Q: The target is a bacterial dodecin domain-containing protein: MAGTVARITHISARSDSSFEDAVKVGVERASATLRNVTGAWVKEQKVELSDGAIVSWQVVLEVTFVLD

The starting nanobody is: QVQLQESGGGLVQPGGSLRLSCAASGFTFSDYAMYWVRQAPEKGLEWVSTISDSGRFTYYKDSVKGRFTVSRDNAKNTLYLQMNSLKPEDAAQYYCAKDGHSGGALIIGVSGIGYRGQGTQVTVSS

Backbone model:
Amino acid sequence: MAGTVARITHISARSDSSFEDAVKVGVERASATLRNVTGAWVKEQKVELSDGAIVSWQVVLEVTFVLD
Amino acid sequence: QVQLQESGGGLVQPGGSLRLSCAASGFTFSDYAMYWVRQAPEKGLEWVSTISDSGRFTYYKDSVKGRFTVSRDNAKNTLYLQMNSLKPEDAAQYYCAKDGHSGGALIIGVSGIGYRGQGTQVTVSS
């Protein structure tokens, strides 16, 4: 069986709406650039505040993909 | 039309400091994350640092954390890399690079770059 090279990269993504949307945005960016993305692990979740209100939802994803 | 011009490289002693600059034109600078990458002779391209479009989020290769600081001035369309405590292993051609995509997500690594400049040489001699 020939070996398959898997690589790990991190995606930083943000949303003005929610963590769920931030994850979707990040996965879309990964899929647009990387081939064979099979999943993502959420490494970080953060919010940004302005005047006590959340104005941004931020995630860092760890993405595994396979090189051709 | 995308143009990235790096400057500020040179020869320094170990422990020394350099500040790299990158002048950007031909695209809306504030819409894109920016990258510093480097390449030493006979080695592949190495990711060094990434800064988000707004500048609020910065990411660094582990070996440069605490020594290098990336920043940007969106009013001047300029990206910076402050390099302190330089080591011989930091010697390389340093490239400014533009994210391949605009928007709210960036790849932390070389896979995210779309365009890069000509580079500026950093040499660290004992």

A: All structures and binding outcomes here are computed predictions, with no measurements behind them.

Q: Numbering residues sequentially along each chain, what does I108Y in the binder's CDR3 do?

A: It ranks far lower than the start, which remains the working design. I108 rests against target H10 and forms backbone hydrogen bonds with target T9 and H10. With tyrosine, no reliable complex is predicted, perhaps because the large, polar-tipped ring fits poorly beside that strand.

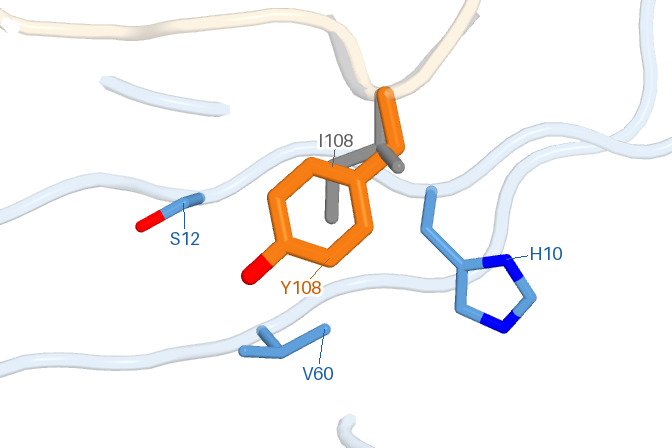
I108Y near target H10, S12 and V60, with the old side chain gray, the new one orange and target residues blue. Dashes in these pictures mark polar contacts in a single prediction; only those that persist from model to model count as bonds in the text.

Q: And G104V, in the same loop?

A: It is predicted to improve binding and becomes the working design. Glycine offers only a backbone hydrogen bond to target R14; valine keeps it and adds side-chain contact with that arginine, which probably helps. Elsewhere, binder Y59 gains a hydrogen bond to target Q58, and binder I108 now meets target S12.

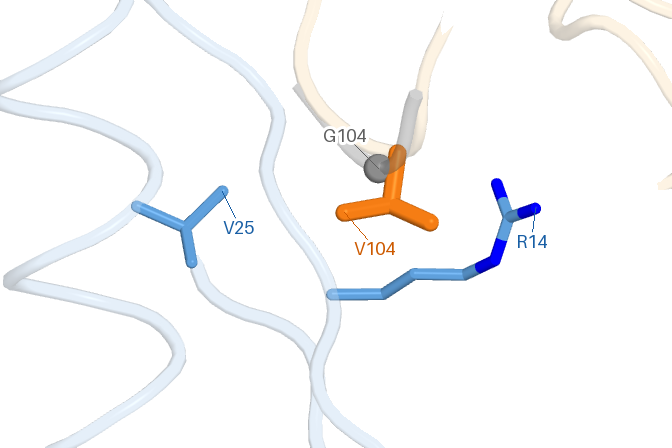
G104V beside target R14 and V25.

Q: What about removing a side chain with I108G?

A: Binding becomes much less likely, by the model, which cannot settle on a placement. Glycine could still pair with the backbone of target H10, so the likely loss is isoleucine's packing against target H10 and S12, possibly compounded by a floppier loop.

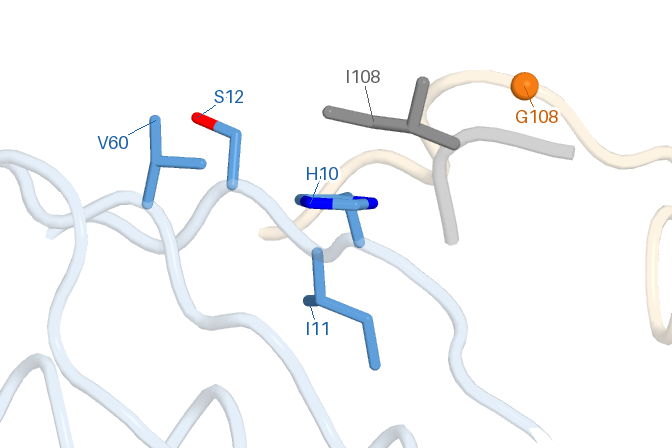
I108G near target H10, I11 and S12.

Q: How does the neighbouring I107D fare?

A: It ranks far lower. I107 nestles between strand residue I11 and helix residues R29 and T33 of the target. Aspartate gives no dependable pose, suggesting that a nearby arginine cannot compensate for putting a charge where hydrocarbon sat.

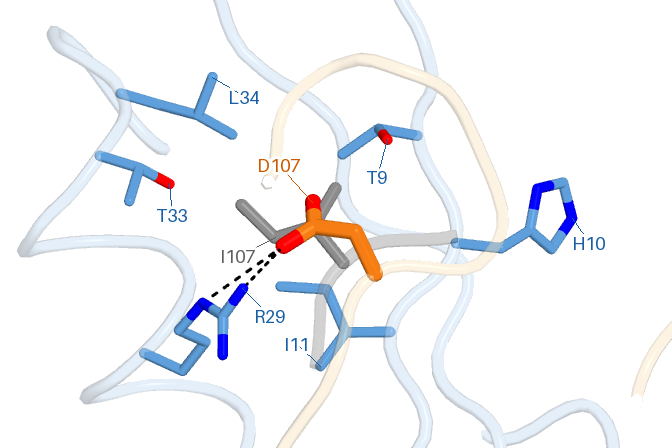
I107D among target I11, R29, T33 and L34.

Q: And L106I, which moves a side-chain branch?

A: The ranking is about level, so the working design keeps leucine. Both residues pair with the backbone of target S12, though isoleucine loses the side-chain contact, and a few neighbouring contacts shift. The backbone seems to matter most here.

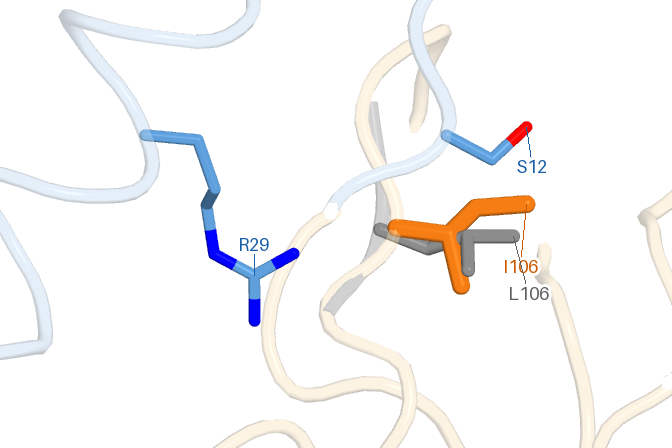
L106I with target S12 and R29.

Q: What happens with H101A, I108Q and G112Y together in CDR3?

A: They are expected to reduce affinity sharply. In the working design, H101 contacts target R29 and A32, I108 lies against target H10 and S12, and the G112 backbone hydrogen-bonds to target R29. The variant has no trustworthy pose, and the blame cannot be assigned to one edit.

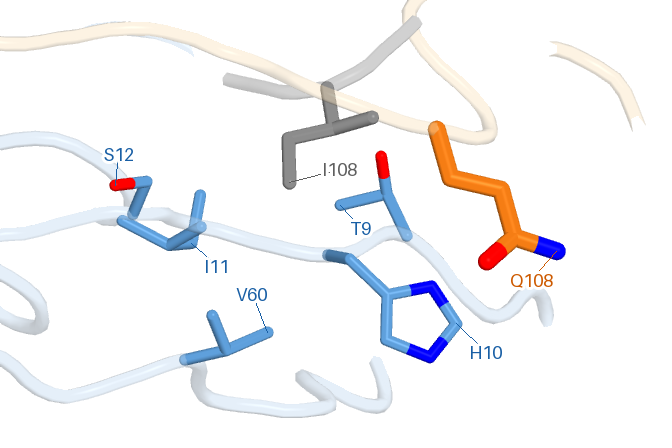
I108Q near target H10 and S12, with the variant laid onto the earlier design's pose.

Q: How about D53Y in CDR2, with D99Y and G100E in CDR3?

A: This design ranks far lower and cannot be placed with confidence. The tyrosines remove two salt bridges, binder D53 to target R14 and binder D99 to target R29, while G100 only grazed R29. Losing those charge pairs is a plausible cause, though no edit is isolated.

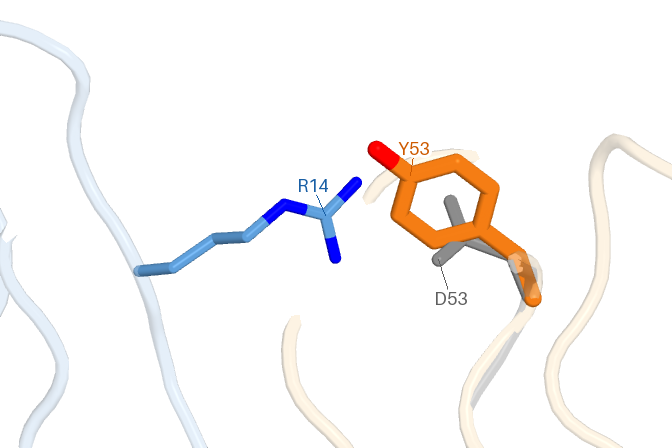
D53Y beside target R14, with the variant overlaid on the earlier design's pose.

Q: And G100F alone?

A: The modelled interaction gets weaker. Like glycine, phenylalanine hardly reaches target R29, and binder A105 even gains a backbone hydrogen bond to that arginine. The contacts do not explain the drop.

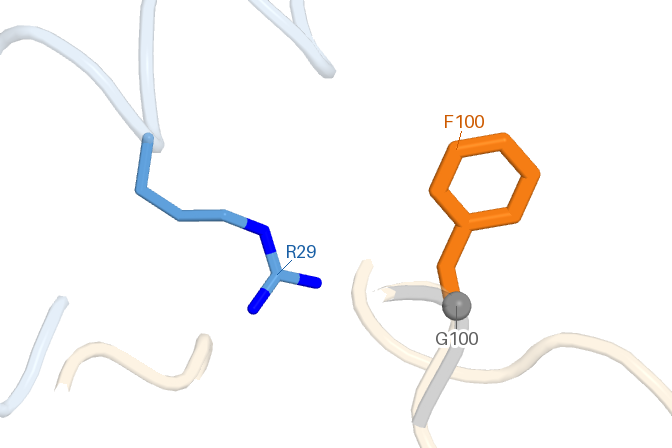
G100F near target R29.

Q: What does I107L do?

A: It is predicted to impair binding severely. Isoleucine's fit against target I11, R29 and T33 gives way to an uncertain placement. Leucine has the same size and similar hydrophobicity, so this site appears to select for shape too.

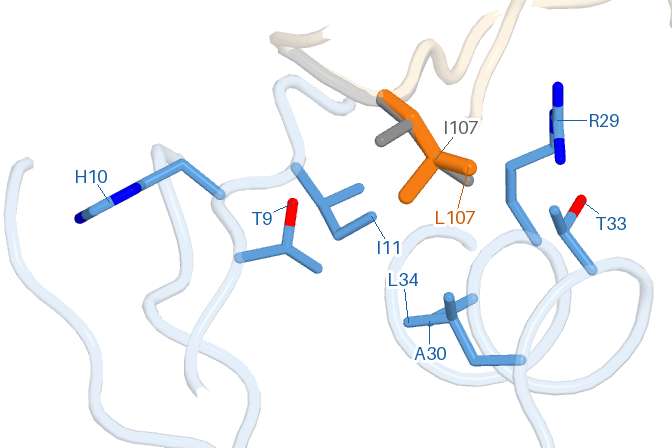
I107L among target I11, R29, T33 and L34.

Q: What about combining V104D, L106I and I108L?

A: The combination ranks higher, and all three edits enter the working design. D104 keeps valine's contacts with target R14 and adds a salt bridge, while binder D53 loses its own to R14. I106 keeps only the backbone bond to target S12, L108 preserves the contacts with target H10 and S12, and binder I107 reaches target L34. The new charge pair may contribute, but the gain belongs to the set.

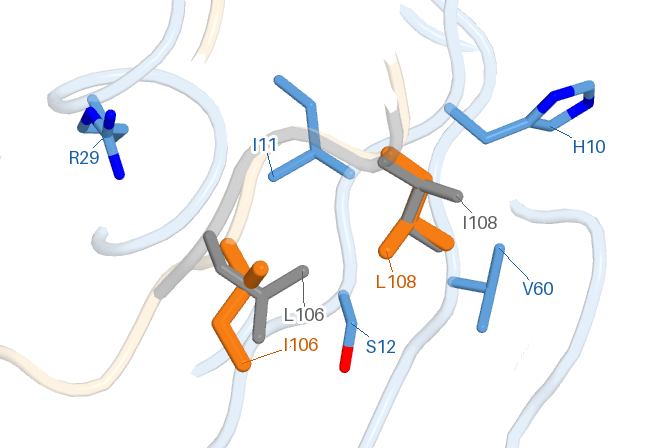
I108L and L106I near target H10, I11, S12 and R29.

Q: From there, how do S102P, D104G and L108V fare?

A: They make binding far less likely, by the model, and no clear complex emerges. Binder S102 has no steady target contact, but proline could reshape the loop. Glycine gives up the salt bridge to target R14, and valine shortens the side chain facing target H10 and S12. Any of these could matter.

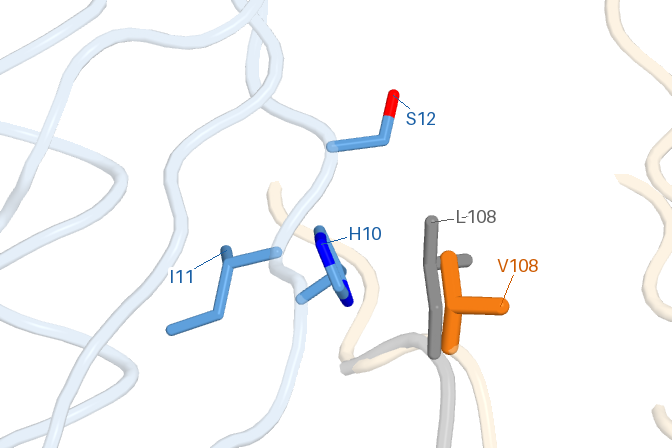
L108V beside target H10, I11 and S12.

Q: And A105V, in the middle of CDR3?

A: A large loss of affinity is expected. A105 sits against V25 and R29 on the target's helix, with a backbone hydrogen bond to R29. Valine yields no convincing pose, which suggests room for little more than a methyl group.

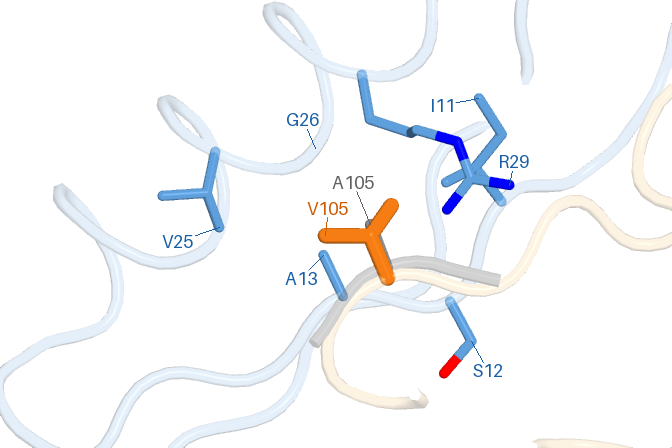
A105V among target A13, V25, G26 and R29.

Q: What about S111E, further along the loop?

A: The modelled interaction gets stronger, and the edit joins the working design. Serine only brushes target T33, L34 and F65, whereas glutamate lies against L34 and F65. No salt bridge appears, so its longer reach may matter more than its charge.

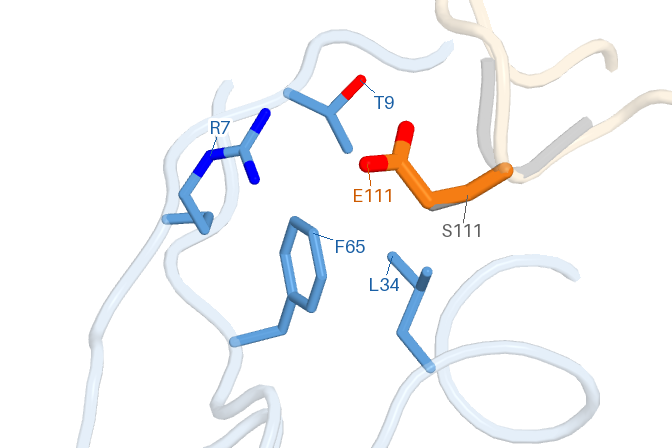
S111E with target R7, T9, L34 and F65.

Q: How does R56E in CDR2 do alongside D99W and G109S?

A: That design ranks far lower. Binder R56 forms a salt bridge with target E48, and glutamate puts like charges together instead. W99 touches target R29 but loses aspartate's salt bridge, and binder I107 loses contact with R29. S109 hydrogen-bonds to target T9, which glycine scarcely reached, but that apparently cannot offset the losses.

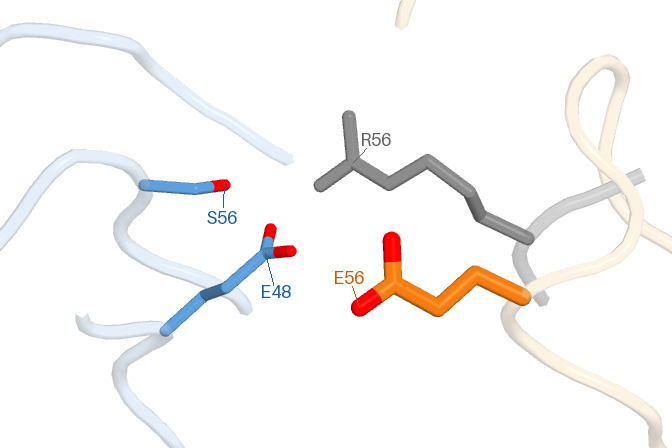
Binder edit R56E near target E48 and S56.

Q: And G100K, D104V and L108V?

A: Together they are predicted to impair binding. K100, like glycine, only skims target R29. V104 loses the salt bridge to target R14, although binder D53 regains its own, and V108 keeps its backbone bonds but no longer reaches target S12. Either loss could contribute, as could placing lysine near an arginine.

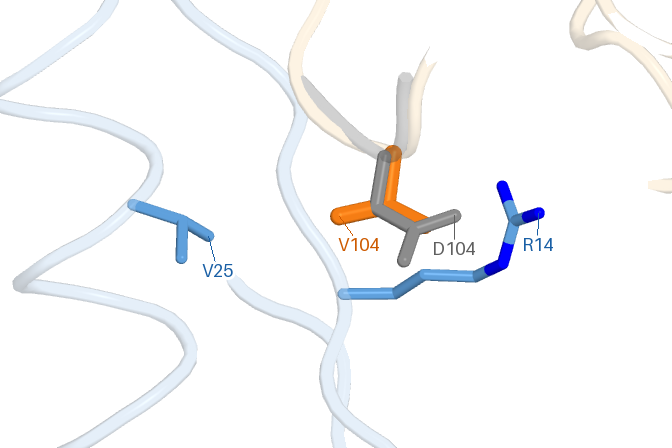
D104V beside target R14 and V25.

Q: What does A105Y do?

A: It falls far down the ranking. Alanine tucks against target A13, V25 and R29, while tyrosine leaves the binder without a reliable placement. As with valine, the gap between strand and helix seems too tight.

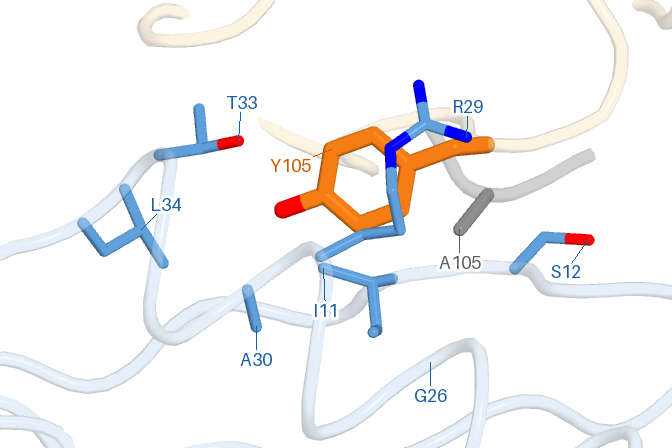
A105Y among target I11, G26, R29 and T33.

Q: How about G100R, H101Y and L108F?

A: The modelled interaction gets much weaker. R100 stays at the fringe of target R29 and T33, and Y101 touches R29 without histidine's hydrogen bond. F108 retains leucine's contacts. The lost bond or charge repulsion may contribute, but the contacts poorly explain so large a fall.

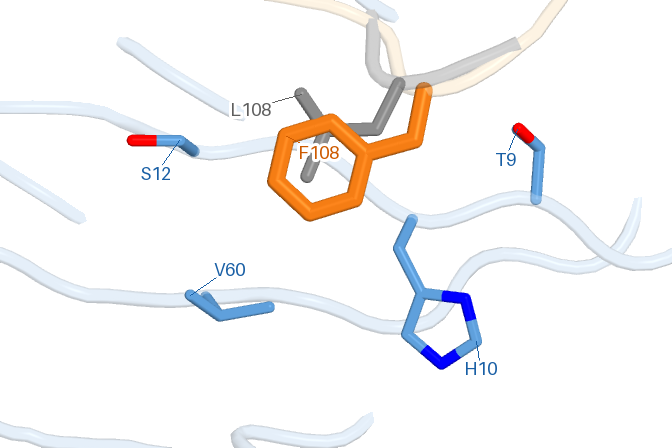
L108F near target T9, H10, S12 and V60.

Q: And G112D, late in CDR3?

A: It is expected to reduce affinity, so glycine stays. Where glycine hardly meets target R29, aspartate forms a salt bridge with it and contacts target T33, and binder E111 gains a hydrogen bond to target T9. These gains do not explain the result; perhaps the loop needs glycine's flexibility.

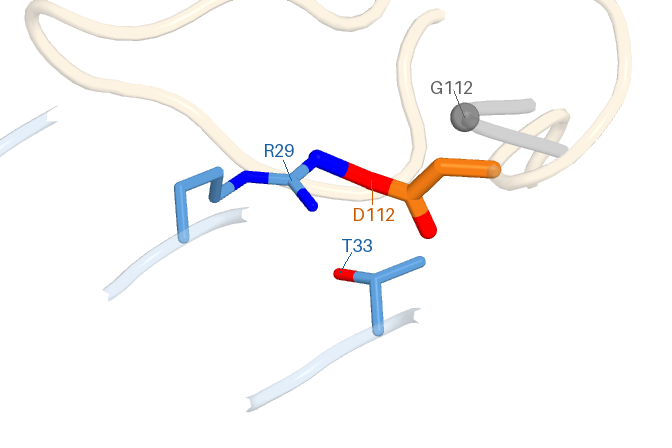
G112D beside target R29 and T33.

Q: Which design is best overall?

A: The one carrying G104D, L106I, I108L and S111E ranks far above the start, with a moderately confident predicted interface. Its sequence is: QVQLQESGGGLVQPGGSLRLSCAASGFTFSDYAMYWVRQAPEKGLEWVSTISDSGRFTYYKDSVKGRFTVSRDNAKNTLYLQMNSLKPEDAAQYYCAKDGHSGDAIILGVEGIGYRGQGTQVTVSS

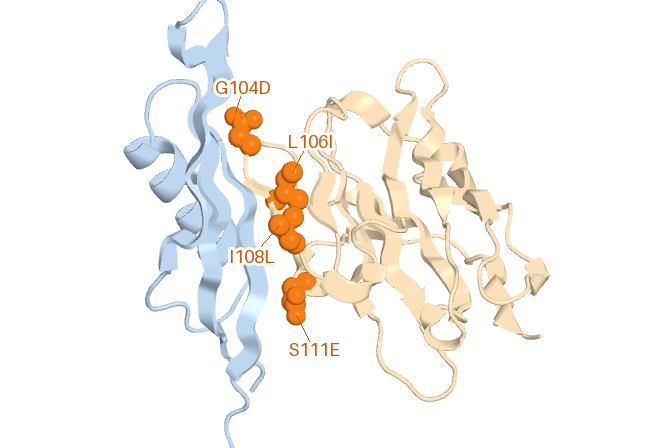
The final complex, with the target pale blue, the binder pale orange and side chains that differ from the start as orange spheres.

Q: What does this target want from a binder?

A: The predictions favor a CDR3 that pairs with the target's strand, joining the backbones of binder 104, 106 and 108 to target R14, S12 and H10. Along it, they prefer a small alanine at 105, isoleucine at 107, and leucine or isoleucine at 106 and 108. At 104 they favor a side chain that meets target R14, aspartate in the best design, and at 111 a glutamate reaching target L34 and F65.

Around that core, the favored design pairs binder D99 and H101 with target R29, binder R56 with target E48, and binder F57 and Y59 with target Q58 and S12. The predictions argue against enlarging 105, reshaping or charging 107, and putting glycine or tyrosine at 108. They also favor keeping glycine at 100 and 112 and, on evidence from combined edits only, preserving the salt bridges at 56 and 99.